User: The target is a YbaB/EbfC family nucleoid-associated protein from Gordonia asplenii.

Target sequence: MRTELAGRRAEFDRLAEATSRLTADAASRDQLVSVQINARGLLRSLRIEPAALRRYRADQLAAEILALVQAADEKIAAVRNRMIAATVQEGNDYSQQPGGQSQ

Starting nanobody, numbered sequentially: QVQLVESGGGSVQAGGSLRLSCAASGSISDKYNVGWYRQAPGKQRELVAAITSDGSTNYADFVKGRFTISRDNAKNTVYLQMNSLKPEDTAVYYCKAQRFDPDRPGGTYEYWGQGTQVTVSS

In silico complex, binder last:
Amino acid sequence: MRTELAGRRAEFDRLAEATSRLTADAASRDQLVSVQINARGLLRSLRIEPAALRRYRADQLAAEILALVQAADEKIAAVRNRMIAATVQEGNDYSQQPGGQSQ
Amino acid sequence: QVQLVESGGGSVQAGGSLRLSCAASGSISDKYNVGWYRQAPGKQRELVAAITSDGSTNYADFVKGRFTISRDNAKNTVYLQMNSLKPEDTAVYYCKAQRFDPDRPGGTYEYWGQGTQVTVSS
Repeated sequence: MRTELAGRRAEFDRLAEATSRLTADAASRDQLVSVQINARGLLRSLRIEPAALRRYRADQLAAEILALVQAADEKIAAVRNRMIAATVQEGNDYSQQPGGQSQ
Repeated sequence: QVQLVESGGGSVQAGGSLRLSCAASGSISDKYNVGWYRQAPGKQRELVAAITSDGSTNYADFVKGRFTISRDNAKNTVYLQMNSLKPEDTAVYYCKAQRFDPDRPGGTYEYWGQGTQVTVSS
């Protein structure tokens, strides 16, 4: 029991650390604007191609950046959910093995 | 450093198919956004198709169902399958790989290939 609890804590610690390092990118369909955010939802990088300044008005560019940040945040959430699901799957696999334990 | 080499271009009759390859000398794994662009004589270079690092794909409106972009990370190669080719698809096709700098916020890496000619005759 104590060894299984220590193993579970180590898995959660690895998950938390991996999750905290996540970034996600999003780009406009024309690839003229791209963003990267971190796991806290903060903008880490923004690229605006010179052609975007010829194509977009300022308000359109601002709206596109906001939409891309939202899209990248959705990607972060999806990746986090997959990582959490994979960790749960590993715990279930342990419980399926001979001598395995439920937690 | 990444070098990109396009291949698979050539001449084909209208309605034909070609598959372009963009092979990378270094890893272009799931960390790069890769796009195919084309430039016809006297015209501006335009996006044809893009595949982002997460596998999402985008196509220019003129492509609409005729082309498919895909990536094989094991081979460090991105493909553009071009079906139902038309004379207006005649151009030099370039691939570009881009990512944000993992060490410097706001920084980017961008690499272009030298291009491959596609000629579609009626």

Expert: Every structure and outcome here is a computed prediction, and none comes from an assay.

User: Is mutating the nanobody's Ser56 to Arg likely to harm binding?

Expert: No, it is predicted to be neutral, so the starting design remains the reference. Ser56, in CDR2, has no lasting contact. Arg hydrogen bonds to the target's Ala27 backbone and lies against its Arg29, but pairing two positive charges may cancel the gain.

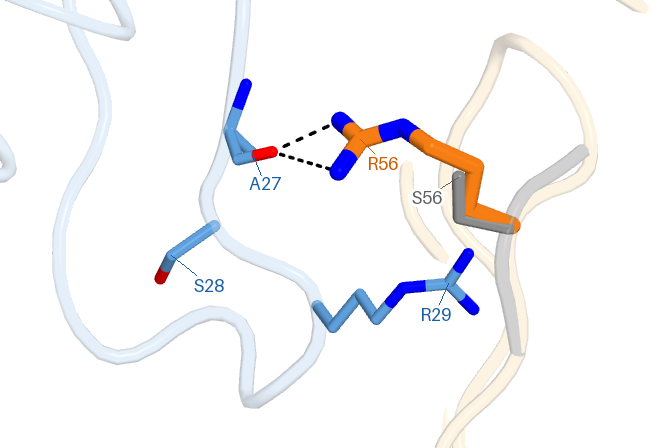
Ser56 to Arg near Ala27, Ser28 and Arg29, with the old side chain gray and overlaid on the new pose, the new one orange and target residues blue. These views use one predicted model apiece and draw its polar contacts as dashes; the text follows the consensus of the predictions, so the two can differ.

User: Would Thr52 to Asn help or hurt?

Expert: It is predicted to help, and this variant becomes the reference. Thr52, in CDR2, makes no consistent contact, whereas Asn hydrogen bonds to the target's Gln31 and the backbone of Ala27 and Ser28. Its amide, both donor and acceptor, seems well matched to this polar stretch. The binder's Val34 backbone also bonds to target Gln31, and Asn58 reaches target Asp30, although Asp54 loses a salt bridge to target Lys75.

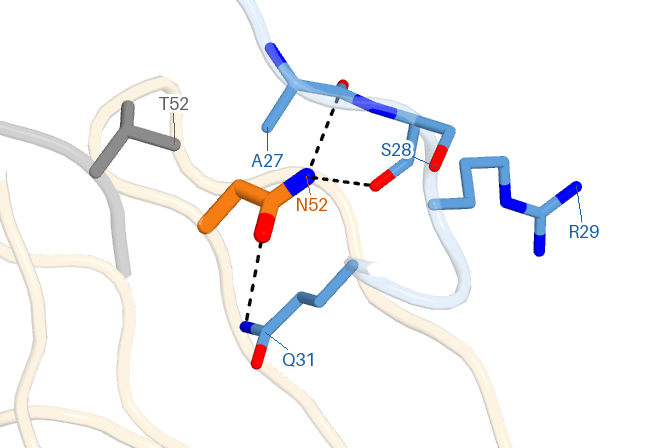
Thr52 to Asn beside target Ala27, Ser28, Arg29 and Gln31.

User: Would a variant with Asn58 to Met and Phe100 to Tyr beat the reference?

Expert: Probably not; it is predicted to fall far short, with no reliable placement on the target. In the reference, Asn58 in CDR2 rests on the target's Arg29 and Asp30, while Phe100 in CDR3 covers its strand residues Asp25, Ser34 to Gln36 and Ser45 to Arg47. An added hydroxyl might crowd that site, but either mutation could be responsible.

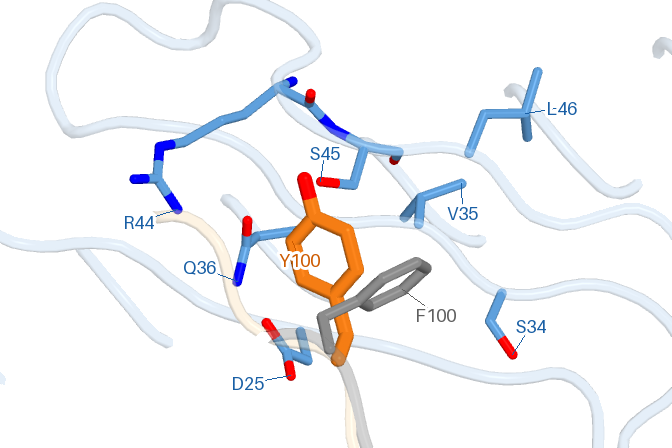
Phe100 to Tyr, overlaid on the earlier pose, near target Asp25, Ser34 to Gln36 and Arg44 to Leu46.

User: Choose one label for Phe100 to Asn with Thr108 to Tyr: beneficial, detrimental or neutral.

Expert: Neutral, as modelled, so the reference stays. Asn100 covers less surface than Phe but hydrogen bonds to the target's Asp25 and Val35 backbone. Tyr108, also in CDR3, lies against target Arg47, which Thr only grazes, while the binder's Gln98 moves from Arg47 to the target's Gln31 backbone. The new contacts may offset the missing ring.

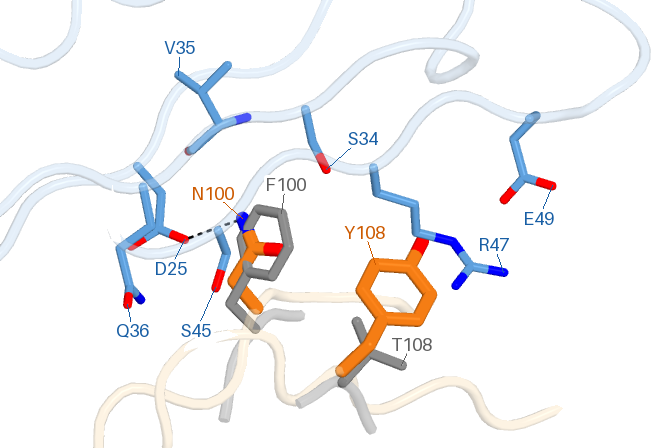
Phe100 to Asn and Thr108 to Tyr, with target Asp25, Val35, Gln36, Ser45 and Arg47.

User: Is Gly106 to Thr expected to keep, gain or lose binding?

Expert: It is expected to lose a great deal, and no dependable complex emerges. Gly106, in CDR3, hydrogen bonds through its backbone to the target's Ser45. That approach may need glycine's small size or flexibility, which branched Thr lacks.

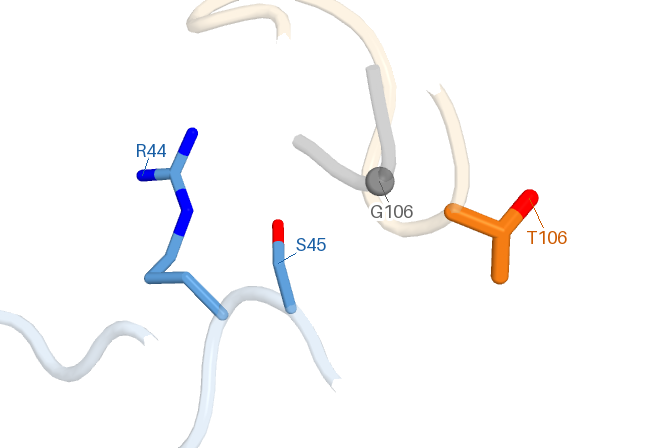
Gly106 to Thr beside target Arg44 and Ser45.

User: Are Asp54 to Ser and Asp101 to Arg together likely to be harmful?

Expert: Yes, severely so in the prediction, which leaves the binder's placement uncertain. Asp54 in CDR2 only brushes the target's Lys75, and Asp101 in CDR3 its Gln36 and Arg44. Such faint contacts don't explain the loss, though removing two negative charges and adding a positive one could be unfavorable near basic residues.

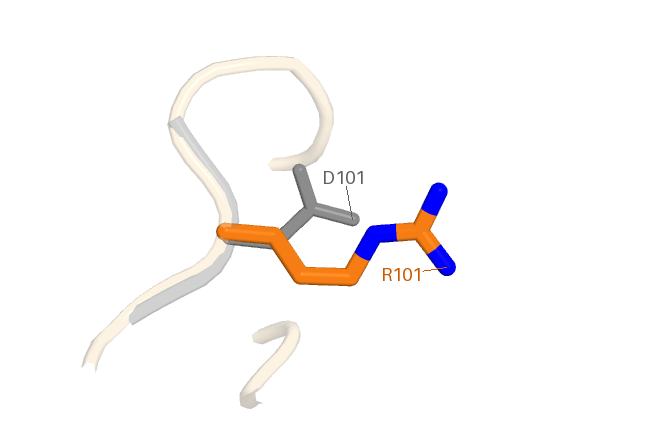
Asp101 to Arg, with no target residue close enough to show.

User: Would Asn58 to His with Gln98 to Phe help or hurt?

Expert: The pair is predicted to help, and joins Asn52 in the new reference. The partners are unchanged: position 58 lies against the target's Arg29 and Asp30, and position 98, in CDR3, against its Arg47. Rings can stack well on arginine's flat charged group, a plausible reason, but the contacts don't show which mutation matters.

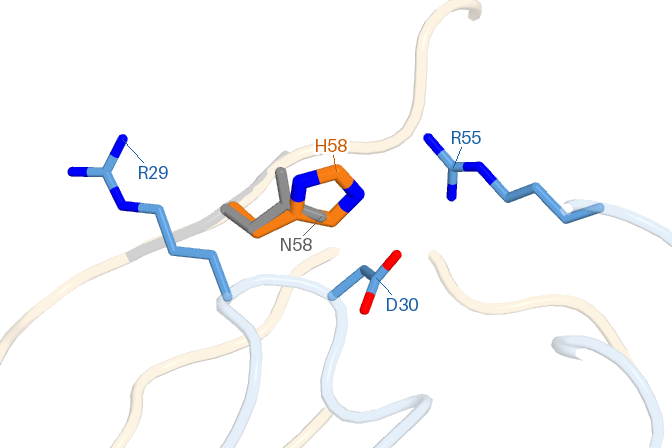
Asn58 to His near target Arg29, Asp30 and Arg55.

User: If built, would the Gly35 to Leu variant outdo that reference?

Expert: Probably not; predicted binding is weaker. Gly35, in CDR1, hardly meets the target's Gln31, and Leu presses against it. Despite some new contacts elsewhere, the binder loses Val34's bond to Gln31 and both of Asn52's bonds to the target backbone. The bulk appears to push this loop out of position.

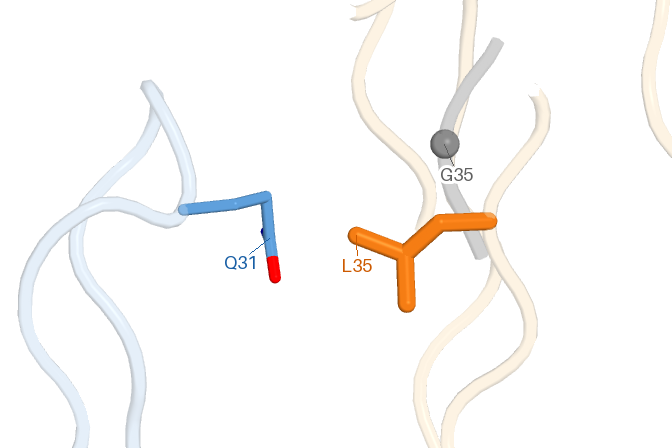
Gly35 to Leu beside target Gln31.

User: Is Phe100 to Gln beneficial, detrimental or neutral?

Expert: Strongly detrimental, by prediction. Gln hydrogen bonds to the target's Ser34 and, through its backbone, to Asp25, but gives up Phe's contacts with Val35 and Ser45 to Arg47. The binder's Pro102 and Gly106 lose their bonds to target Arg44 and Ser45, and Phe98 leaves target Arg47. This suggests the Phe100 ring helps seat the whole CDR3 loop.

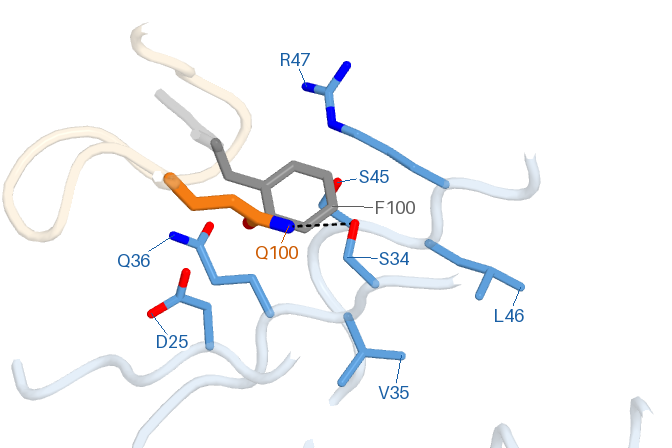
Phe100 to Gln among target Asp25, Ser34 to Gln36 and Ser45 to Arg47.

User: Should Gly35 to Arg keep, gain or lose binding?

Expert: It is predicted to lose heavily. Arg makes only glancing contact with the target's Gln31 and Ser34, little more than Gly does. As with Leu, the Val34 bond and Asn52's two bonds to the target backbone vanish, and a new bond from the binder's Tyr37 to target Glu49 does not rescue it. Both results suggest there is little room here.

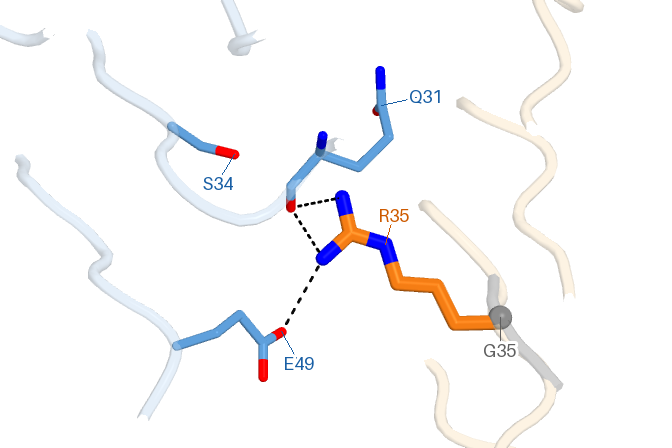
Gly35 to Arg, with the old binder overlaid on the new pose, near target Gln31, Ser34 and Glu49.

User: Is Phe100 to Asn with Glu110 to Arg likely to damage binding?

Expert: Yes, the predicted damage is large. Asn100 bonds to the target's Val35 backbone and touches Gln36, a much smaller footprint than Phe's. At CDR3 position 110, a salt bridge to target Arg47 becomes a meeting of positive charges, and Phe98 leaves Arg47 too. Asn100 is tolerated alongside Tyr108, which casts suspicion on the charge reversal, but that variant also differs at positions 58 and 98.

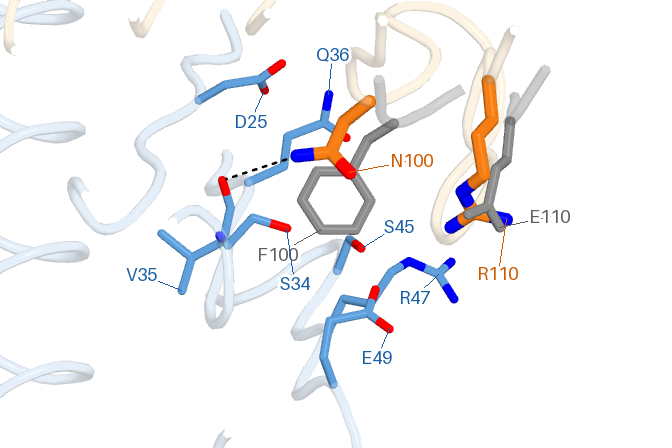
Phe100 to Asn and Glu110 to Arg, with target Val35, Gln36, Arg47 and Glu49.

User: Would Phe100 to Tyr with Asp103 to Pro help or hurt?

Expert: It is predicted to hurt badly, and the nanobody docks differently. Tyr100 abandons most of Phe's site, touching just the target's Asp25 and Ala27. Asp103, in CDR3, only skims target Arg44, while Pro lands on target Ala24, Lys75 and Val79. Proline may reshape the loop, or the hydroxyl may fit poorly; neither is tested alone.

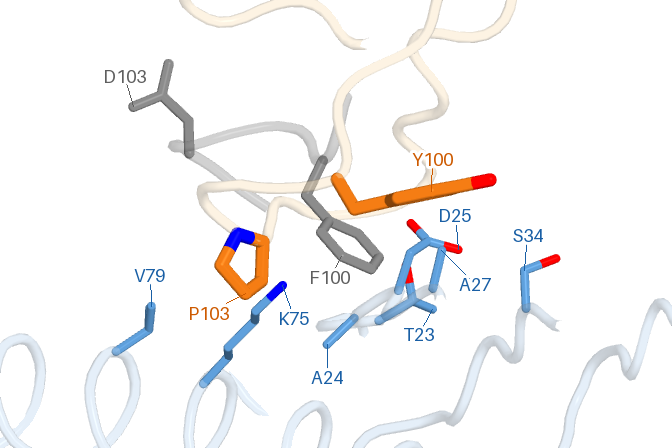
Phe100 to Tyr and Asp103 to Pro, with the old binder overlaid on the new pose, near target Ala24, Asp25, Ala27, Lys75 and Val79.

User: Would an Asp103 to Tyr variant beat the reference?

Expert: Probably not; they are predicted to be even, and the reference stands. Asp's faint contact with the target's Arg44 becomes a hydrogen bond from the binder's backbone. The ring finds no partner of its own, so this side chain seems to contribute little.

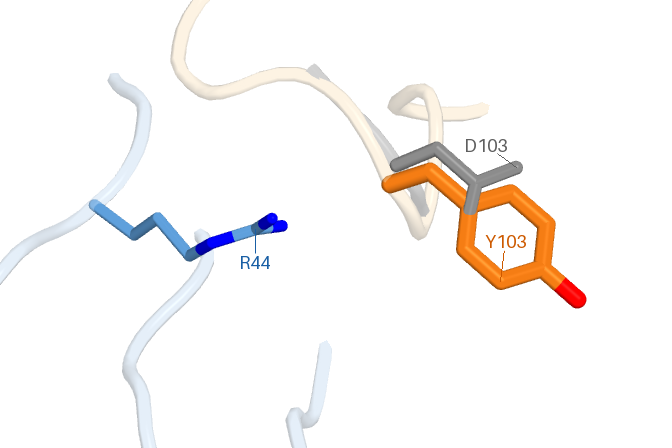
Asp103 to Tyr beside target Arg44.

User: Which label fits Ser56 to Gly with Phe98 to Tyr: beneficial, detrimental or neutral?

Expert: Neutral is the prediction, so neither is carried forward. Position 56 only grazes the target's Arg29 either way. Tyr98 leaves target Arg47 to rest on Gln31 and hydrogen bond to Ser34, apparently an even trade.

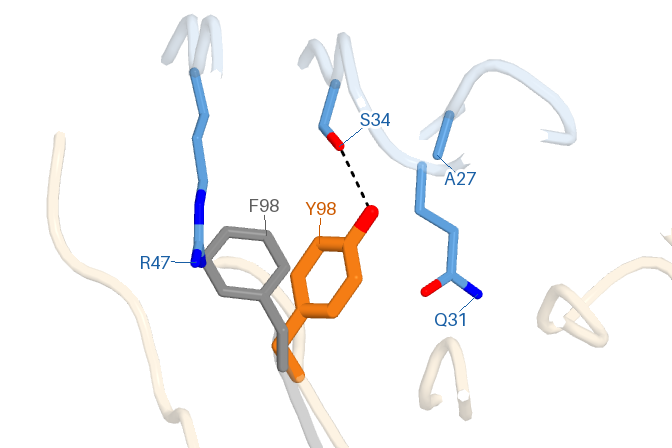
Phe98 to Tyr among target Ala27, Gln31, Ser34 and Arg47.

User: Is Asn52 to Tyr expected to keep, gain or lose binding?

Expert: It is expected to lose much of it, with no trustworthy binding position. Asn's compact amide bonds to the target's Ala27, Ser28 and Gln31. A large ring with a distant hydroxyl probably can neither fit that space nor reproduce those bonds.

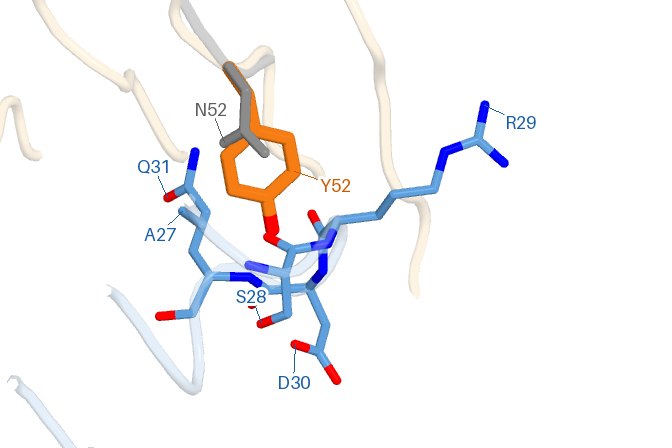
Asn52 to Tyr, overlaid on the earlier pose, beside target Ala27 to Gln31.

User: Is His58 to Asn with Glu110 to Ser likely to be harmful?

Expert: Yes, predicted binding drops. Asn58 keeps His's contact with the target's Arg29 but loses Asp30. Ser110 has no lasting partner, so Glu's salt bridge to target Arg47 disappears, along with its unfavorable closeness to target Glu49. Either mutation could account for the drop.

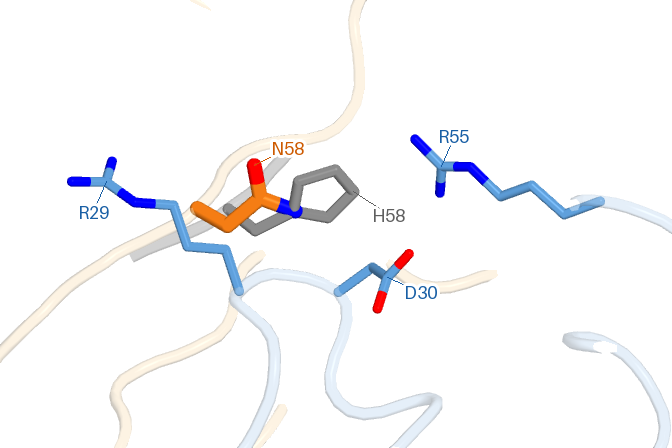
His58 to Asn near target Arg29, Asp30 and Arg55.

User: Would Asn33 to Asp help or hurt?

Expert: It is predicted to hurt greatly, yielding no convincing complex. Asn33, in CDR1, makes only marginal contact with the target's Ala27 and Gln31, so lost contacts don't explain this. A negative charge may be costly so near the target's loop.

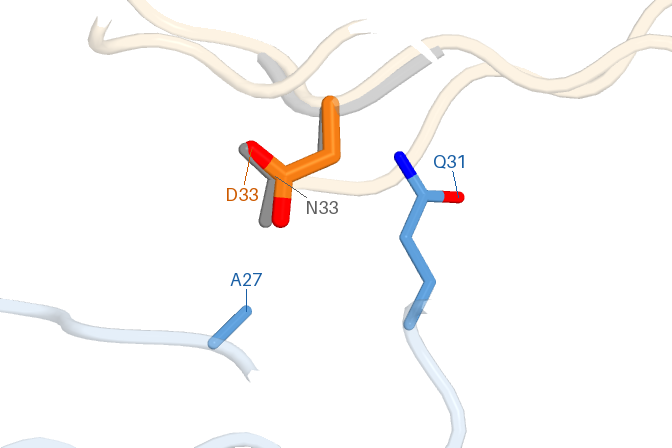
Asn33 to Asp, overlaid on the earlier pose, near target Ala27 and Gln31.

User: If built, would Pro105 to Ser bind better than the reference?

Expert: Probably not; the prediction has them level, so Pro stays. In CDR3, Pro105 leans on the target's Arg44, while Ser hydrogen bonds to that residue's backbone. One contact seems to substitute for the other.

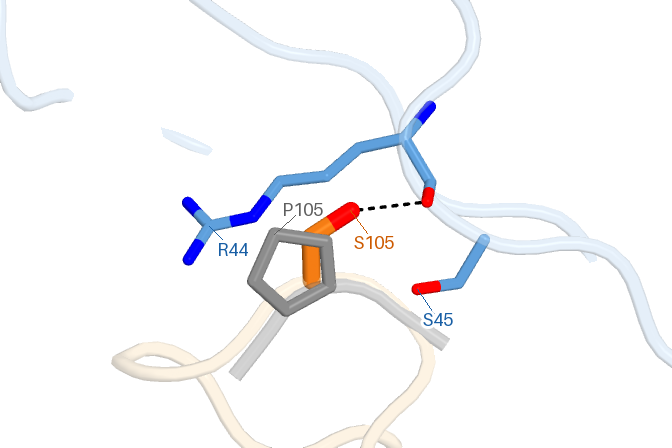
Pro105 to Ser beside target Arg44 and Ser45.

User: Is Phe100 to Arg beneficial, detrimental or neutral?

Expert: Highly detrimental in the prediction, with no credible docking. Phe spreads a neutral ring across the target's strands, including Val35 and Leu46. Arg would put a positive charge near target Arg44 and Arg47, which plausibly outweighs any attraction to Asp25.

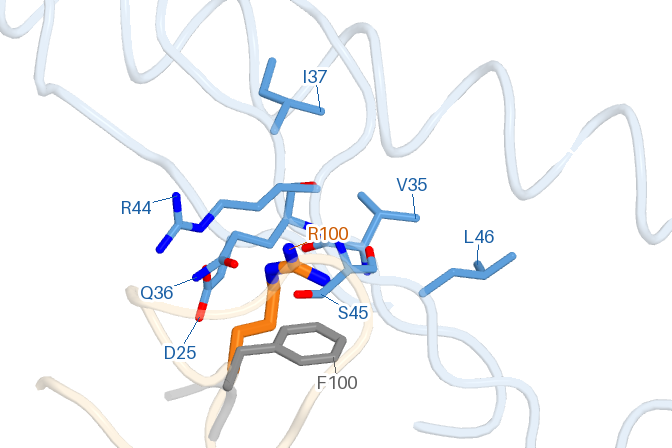
Phe100 to Arg, overlaid on the earlier pose, near target Asp25, Val35, Gln36 and Arg44 to Leu46.

User: Which design is best overall, and what does this target want from a binder?

Expert: The best carries Thr52 to Asn, Asn58 to His and Gln98 to Phe. Its predicted binding is far better than the starting design's, though the modelled interface is only moderately certain.

Final sequence: QVQLVESGGGSVQAGGSLRLSCAASGSISDKYNVGWYRQAPGKQRELVAAINSDGSTHYADFVKGRFTISRDNAKNTVYLQMNSLKPEDTAVYYCKAFRFDPDRPGGTYEYWGQGTQVTVSS

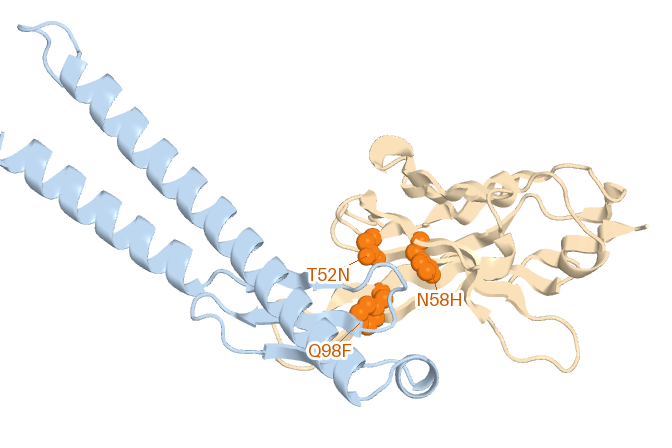
The whole final complex, with the target pale blue, the binder pale orange and the mutated side chains as orange spheres.

The predictions favor a binder that holds two neighboring patches. At the target's Ala27 to Gln31 stretch, they favor a compact hydrogen-bonding amide at binder position 52, with Gly35 leaving room and Asn33 staying uncharged. His58 against target Arg29 and Asp30 and Phe98 against target Arg47 are favored as a pair.

Across the target's strands, they favor Phe100; Asn holds level there only in the variant with Tyr108. The backbones of the binder's Pro102 and Gly106 bond to target Arg44 and Ser45, while Glu110 and Lys96 form salt bridges with target Arg47 and Glu49. Binder positions 56, 103 and 105 tolerate some change without predicted gain.

The predictions argue against bulk at binder positions 35, 52 and 106, Asp at 33, and Gln or Arg at 100. Less certainly, since these occur only in paired mutations, they disfavor Tyr100, removing Glu110, and placing Arg at 101 or 110 near the target's own arginines.